# Shaping a minibinder against Immunity protein 74

The binder covered a patch of Immunity protein 74 made mostly of strands, where hydrophobic side chains lay among charged ones beside a loop.

Target sequence: MKITGTRSTITFDLENGFLLKAQGELLINKKFVVYKDSMTHWEPPHENLPITPREIDNIINMAKKMESDQTIQLDFI

Starting binder, 89 residues: SPENASPEEQREVKIQLGRALRLFALLLEYVLEAIERGDREELRLIERVFEEMSRKTREVSRFSRDPALVRAVRRVELYTRELLEKYAQ

Predicted starting complex, target first:
């Protein structure tokens, strides 16, 4: 999985053609907060496919395991 | 204007206030941790973010028809502000 972002958005690229773009806030000390209620739709061309709570949890767990390889700490709220 | 807000606009305001509540709770957690470490520089940086979020939240709150939610958000915000005023010197 690859993670990219702006000051207010974050994209979780699953490297299989599925991307999830979420809303967040860049905070101090290299902390980024992600609003879980914005993790709702796949990016085109898959925007009409459902995203399940288990899939959201898997993305969160993968993102947290990647923190040792990242300079940014992620908090999901 | 709050009296002219559509049901969709009220739903969006409620989402934004719910996010603000969760964000202020997270900032409070960061403040408490920085106080415990005695990290005044981190407290001052948190204070800058807090003030920006506080201004944005006040703007959104003007459009709410849910005074109980506004009060809940304000309560967490005010407690966080009290700690920052006391310890971010």
């Amino acid at each position: 999985m690859k993670i990219t972002g702006t000051r207010s958005t974050i994209t979780f690229d699953l490297e299989n053609g599925f991307l999830l773009k979420a809303q967040g806030e860049l905070l101090i000390n290299k902390k980024f907060v992600v609003y879980k209620d914005s993790m709702t739709h796949w990016e085109p061309p898959h925007e009409n496919l459902p995203i399940t709570p288990r899939e959201i949890d898997n993305i969160i767990n993968m993102a947290k395991k990647m923190e040792s390889d990242q300079t940014i700490q992620l908090d999901f709220i | 204007s709050p009296e002219n807000a559509s049901p969709e606009e009220q739903r969006e305001v409620k989402i934004q206030l719910g996010r603000a509540l969760r964000l202020f709770a997270l900032l409070l957690e960061y403040v408490l941790e920085a106080i415990e470490r005695g990290d005044r520089e981190e407290l001052r940086l948190i204070e800058r973010v807090f003030e920006e979020m506080s201004r944005k939240t006040r703007e959104v709150s003007r459009f709410s028809r849910d005074p109980a939610l506004v009060r809940a958000v304000r309560r967490v915000e005010l407690y966080t502000r009290e700690l920052l005023e006391k310890y971010a010197q």

The binder met this surface with helices 1 and 2. All structures and binding effects described here were computed, not measured. Each candidate was built from and compared with the baseline, the best design so far. Residues belong to the binder unless labelled as the target's.

## I46A

I46, on helix 2, rested against target I28. With alanine there, the candidate ranked far lower. No reliable complex emerged, perhaps because the small side chain left a gap in the hydrophobic packing.

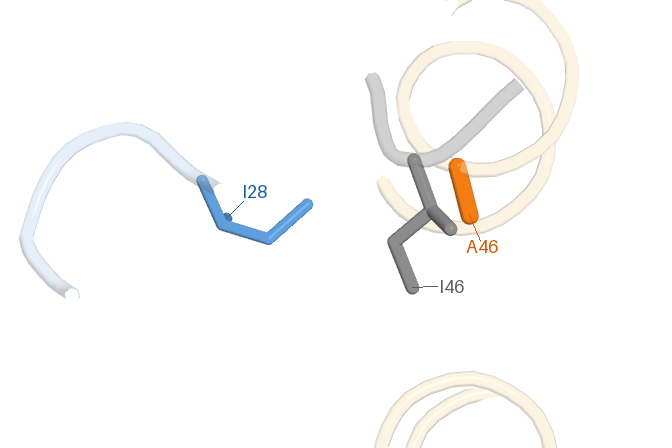
I46A beside target I28, with the old side chain gray, the new one orange and the target blue. Each close-up shows one of several predicted models, with close polar atoms joined by dashes; the text goes by what most predictions agree on, which may be fewer bonds.

## R22K

R22, on helix 1, formed a salt bridge with target D37 and touched target I77. Lysine left predicted binding essentially unchanged, and the baseline stood. K22 kept only the contact with target I77, suggesting that this salt bridge was dispensable.

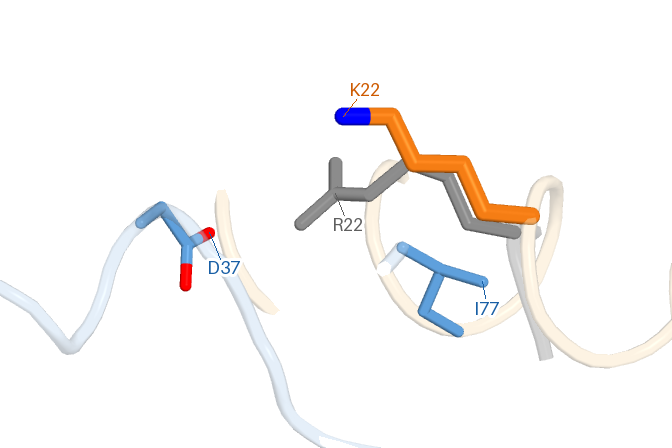
R22K with target D37 and I77.

## L23P, Y30W and K86R

On helix 1, L23 touched target L27, while Y30 lay against target K31 and hydrogen-bonded to target D75. K86, on helix 3, had no lasting target contact. Predicted binding fell sharply, and the binder could not be placed reliably. Proline may have disrupted helix 1, although its effect was not isolated.

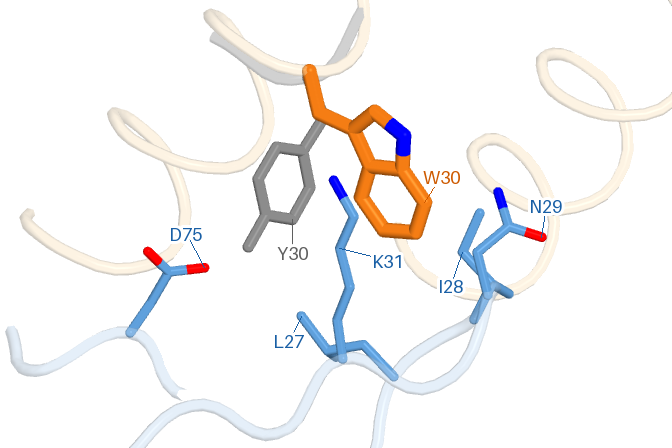
Y30W, overlaid on the baseline's pose, with target L27, I28, N29, K31 and D75.

## R19I, L26N and L27T

Along helix 1, R19 lay on target Y35 and paired with target D37, L26 covered target V33 and D75, and binder L27 grazed target L27. The modelled interaction became much weaker. No dependable arrangement was found, plausibly because a salt bridge and hydrophobic packing were removed together.

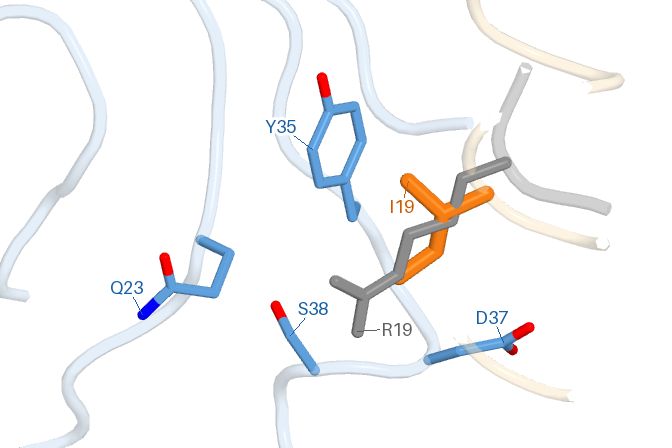
R19I with target Q23, Y35, D37 and S38.

## L27G

Binder L27, which only brushed target L27, became glycine. This candidate ranked lower. G27 made no steady contact, although L23 gained one with target V33. Since little contact was lost, glycine's tendency to loosen helices is a likelier explanation.

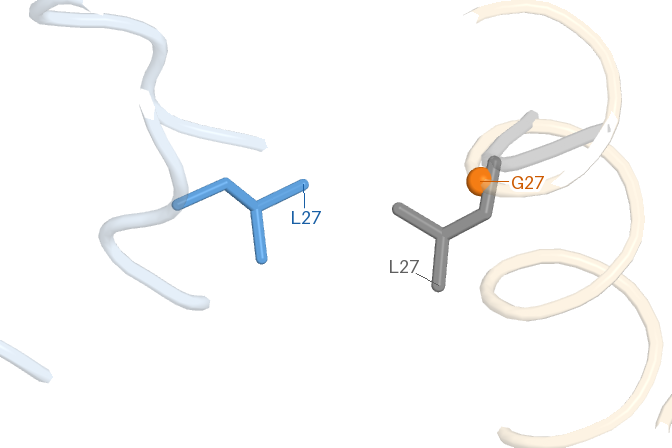
Binder mutation L27G beside target L27.

## R19M, L23Y and L26W

R19 had engaged target Y35 and D37, L23 target L27, and L26 target V33 and D75. Their replacement was predicted to destabilize the complex severely. The model found no convincing fit, possibly because two larger rings crowded the interface while the arginine's charge disappeared.

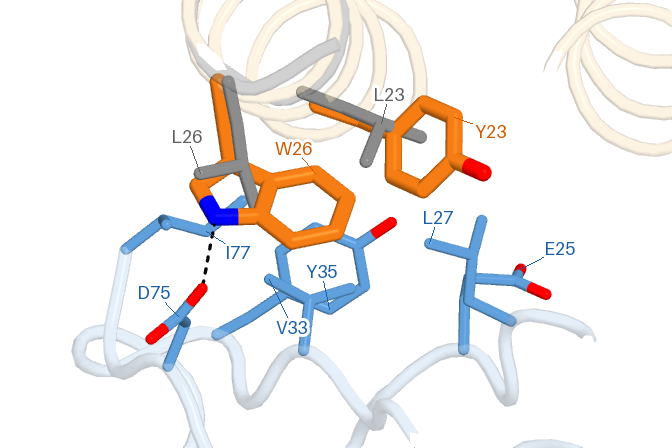
L26W and L23Y with target E25, L27, V33, Y35, D75 and I77.

## M53K

M53, on helix 2, leaned on target E25. With lysine, the modelled interaction grew stronger, and this candidate became the baseline. K53 formed a salt bridge with target E25, whose negative charge probably suited lysine better than neutral methionine.

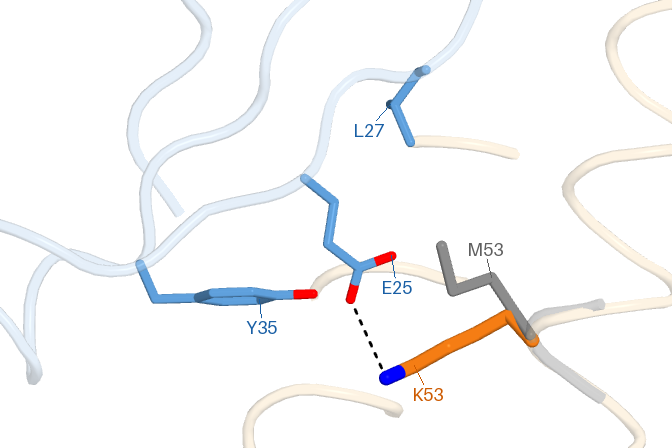
M53K with target E25, L27 and Y35.

## L26W, Y30E and E42A

L26 had touched target V33 and D75, Y30 had engaged target K31 and D75, and E42, on helix 2, had skimmed target I28 and N29. Predicted binding was reduced.

W26 spread across target L27, K31, V33, D75 and I77, hydrogen-bonding to the aspartate, but L23 lost target L27 and A42 had no steady partner. E30 paired with target K31 while sitting near target D75, so repulsion between the acids may have offset the gains.

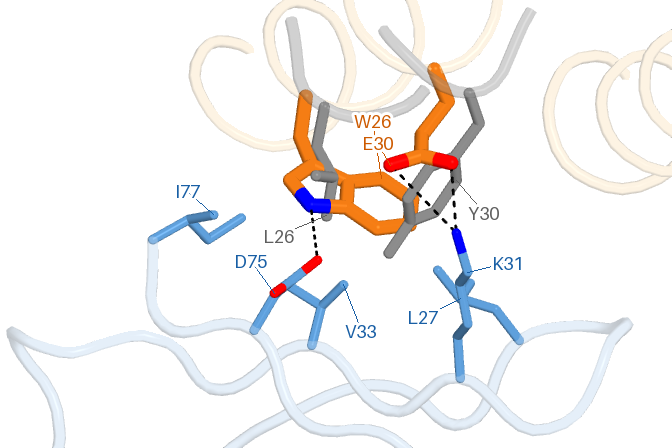
L26W and Y30E with target L27, K31, V33, D75 and I77.

## R19H, L26K and K53F

In the baseline, R19 met target Y35 and D37, L26 covered target V33 and D75, and K53 paired with target E25. The candidate ranked about level and was not adopted.

H19 kept target Y35 and hydrogen-bonded to target D37, K26 formed a salt bridge with target D75, and F53 lay on target E25 and L27. Elsewhere, R22 hydrogen-bonded to the backbone of target I77, L23 reached target E25, and Y30 reached target L27. These gains apparently balanced the lost salt bridges.

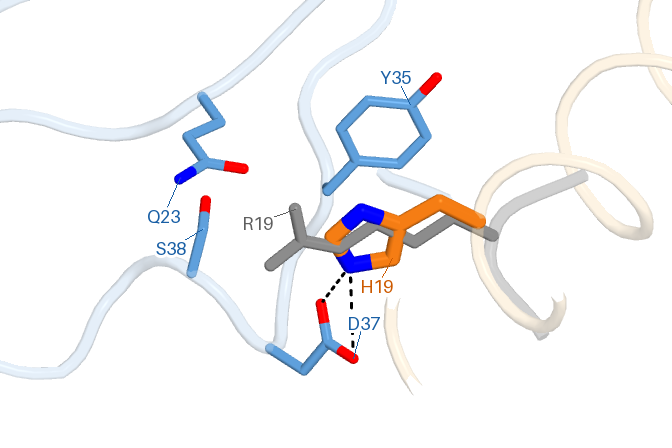
R19H with target Q23, Y35, D37 and S38.

## L26H, L27K and L45R

L26 sat against target V33 and D75, binder L27 grazed target L27, and L45, on helix 2, brushed target I28 and N29. The modelled interaction weakened greatly.

H26 hydrogen-bonded to target D75 and touched target I77, while K27 and R45 made only glancing contacts. Both L23 and V49 lost target L27, suggesting that a new hydrogen bond could not repay the lost hydrophobic packing.

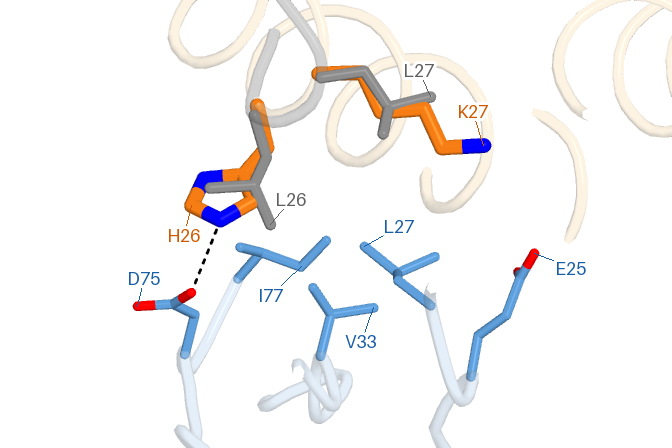
L26H and L27K with target E25, L27, V33, D75 and I77.

## I35V, E47K and V49L

V49, on helix 2, touched target L27 and I28; I35 on helix 1 and E47 on helix 2 had no steady target partners. Predicted binding improved, and all three mutations joined M53K in the baseline.

L49 rested on target L27, R19 gained a hydrogen bond to target Q23, and I46 lost target I28. The longer leucine may have fitted better, but the contacts do not clearly explain the gain.

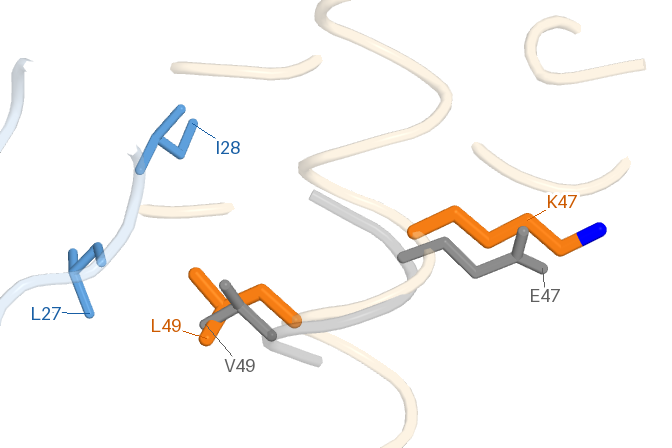
V49L and E47K with target L27 and I28.

## R19M, L26F and L45Y

R19 now engaged target Q23, Y35 and D37, L26 covered target V33, D75 and I77, and L45 touched target I28. The candidate ranked far below the baseline.

M19 lay on target Q23 and Y35, F26 on target L27, V33 and I77, and Y45 on target L27 and I28, with a hydrogen bond to the backbone of target L26. Despite further packing elsewhere, position 19 lost its polar bonds, Y30 its hydrogen bond, and L49 its contact with target L27. Those losses probably outweighed the additions.

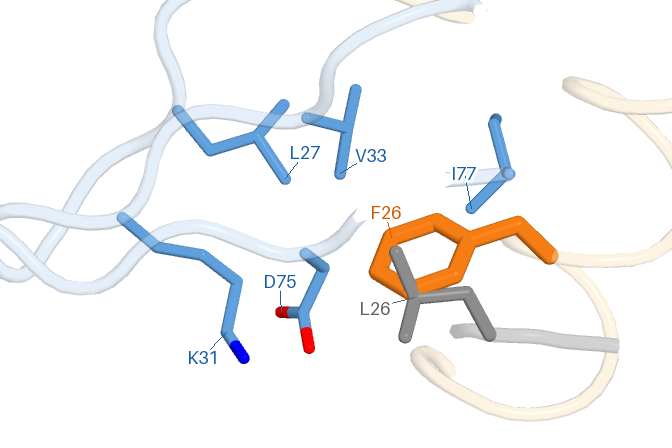
L26F with target L27, K31, V33, D75 and I77.

## L23P, Y30N and L49Y

All three original residues touched target L27, and Y30 also met target K31 and D75. Predicted binding was greatly reduced, with no trustworthy placement of the binder. Proline in a helix was again a suspect, though either accompanying mutation could have spoiled the packing.

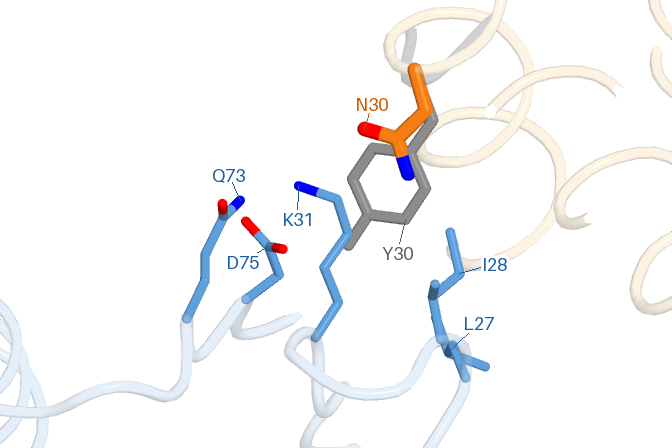
Y30N, overlaid on the baseline's pose, with target L27, I28, K31, Q73 and D75.

## R22V, Y30G and K53M

R22 had engaged target D37 and I77, Y30 target L27, K31 and D75, and K53 target E25. Together, the mutations were predicted to destabilize the complex greatly. Its geometry became uncertain, plausibly because salt bridges and the tyrosine ring vanished at once.

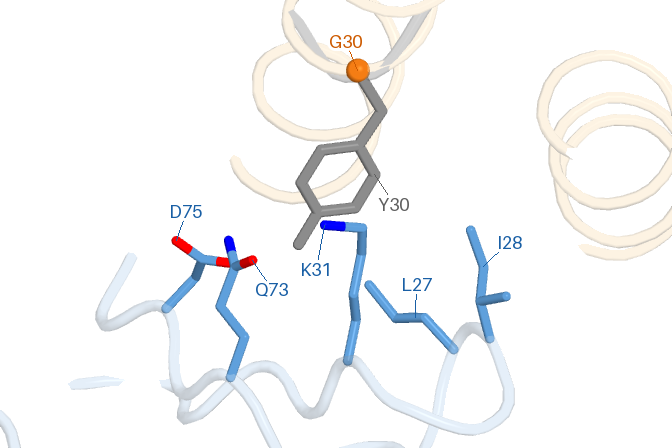
Y30G, overlaid on the baseline's pose, with target L27, I28, K31, Q73 and D75.

## N4D, L23F and L83V

L23 touched target L27, whereas N4 in a loop and L83 on helix 3 made no lasting target contact. This candidate ranked higher, and its mutations were carried into the baseline.

F23 spanned target L27 and I77, while D4 and V83 stayed out of contact. On helix 2, E42 hydrogen-bonded to target N29, R48 reached target I28, and L49 reached target N29. The ring's reach across hydrophobic side chains is a plausible cause, although L23F was never tested alone.

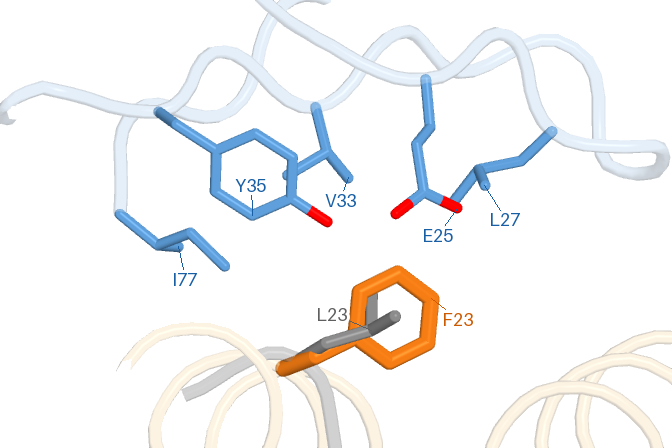
L23F with target E25, L27, V33, Y35 and I77.

## L26R, A68G and Y87M

L26 covered target V33, D75 and I77; A68 and Y87, on helix 3, had no steady target partners. The modelled interaction became weaker.

R26 formed a salt bridge with target D75 and kept target I77 but left target V33. Although contacts appeared elsewhere, R19 lost target Q23, F23 lost target I77, and Y30 lost its packing against target D75. Arginine may have displaced its neighbors, or the other mutations may have loosened helix 3.

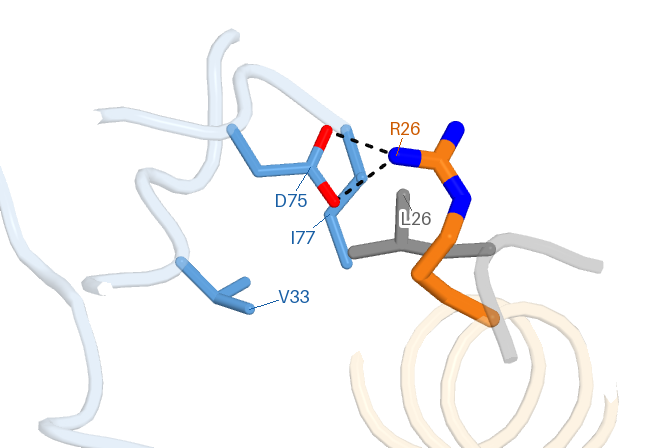
L26R with target V33, D75 and I77.

## R19K, L45N and L49F

R19 engaged target Q23, Y35 and D37. Both leucines covered target I28 and N29, with L49 also on target L27. The candidate ranked much lower and yielded no credible complex. Lysine may have failed to reproduce arginine's bonds, while the helix 2 mutations may have fitted the target's loop poorly.

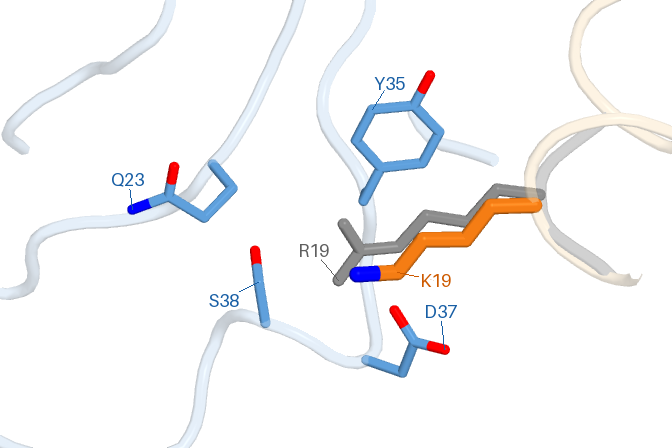
R19K with target Q23, Y35, D37 and S38.

## The resulting design

The best design was the candidate that added N4D, L23F and L83V to the earlier I35V, E47K, V49L and M53K. It ranked far above the start and had a confidently predicted interface.

Final sequence: SPEDASPEEQREVKIQLGRALRFFALLLEYVLEAVERGDREELRLIKRLFEEKSRKTREVSRFSRDPALVRAVRRVELYTREVLEKYAQ

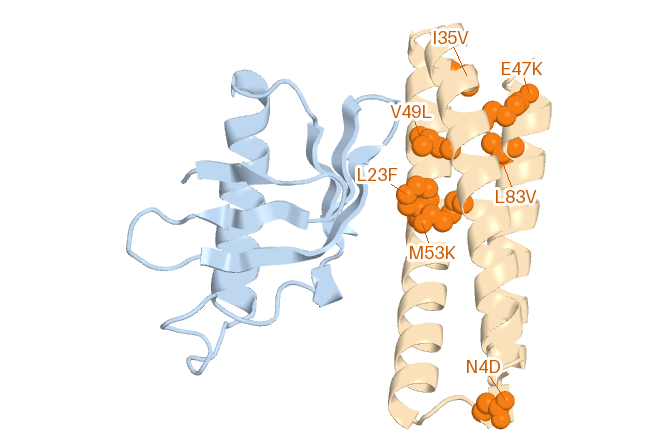
The final complex, with the target pale blue, the binder pale orange and the mutated side chains as orange spheres.

## What this target wants from a binder

The predictions favor a hydrophobic center, with F23, L26 and L49 covering target L27, V33 and I77. Beside it, E42, L45, R48 and L49 meet the target's loop at I28 and N29.

Around that center, they favor partners for the target's acids: lysine at 53 for target E25, arginine at 19 for target D37, and a hydrogen-bonding tyrosine at 30 for target D75. Only M53K showed a benefit in isolation, and position 22 accepted either arginine or lysine.

The predictions disfavor glycine at binder position 27 and, at least in the starting design, alanine at 46. Combined mutations argue more tentatively against proline in helix 1, replacing Y30, or putting a nonpolar residue at 19. No candidate that replaced L26 ranked higher, even with a new salt bridge or hydrogen bond, so the predictions favor adding contacts where the neighboring packing can stay intact.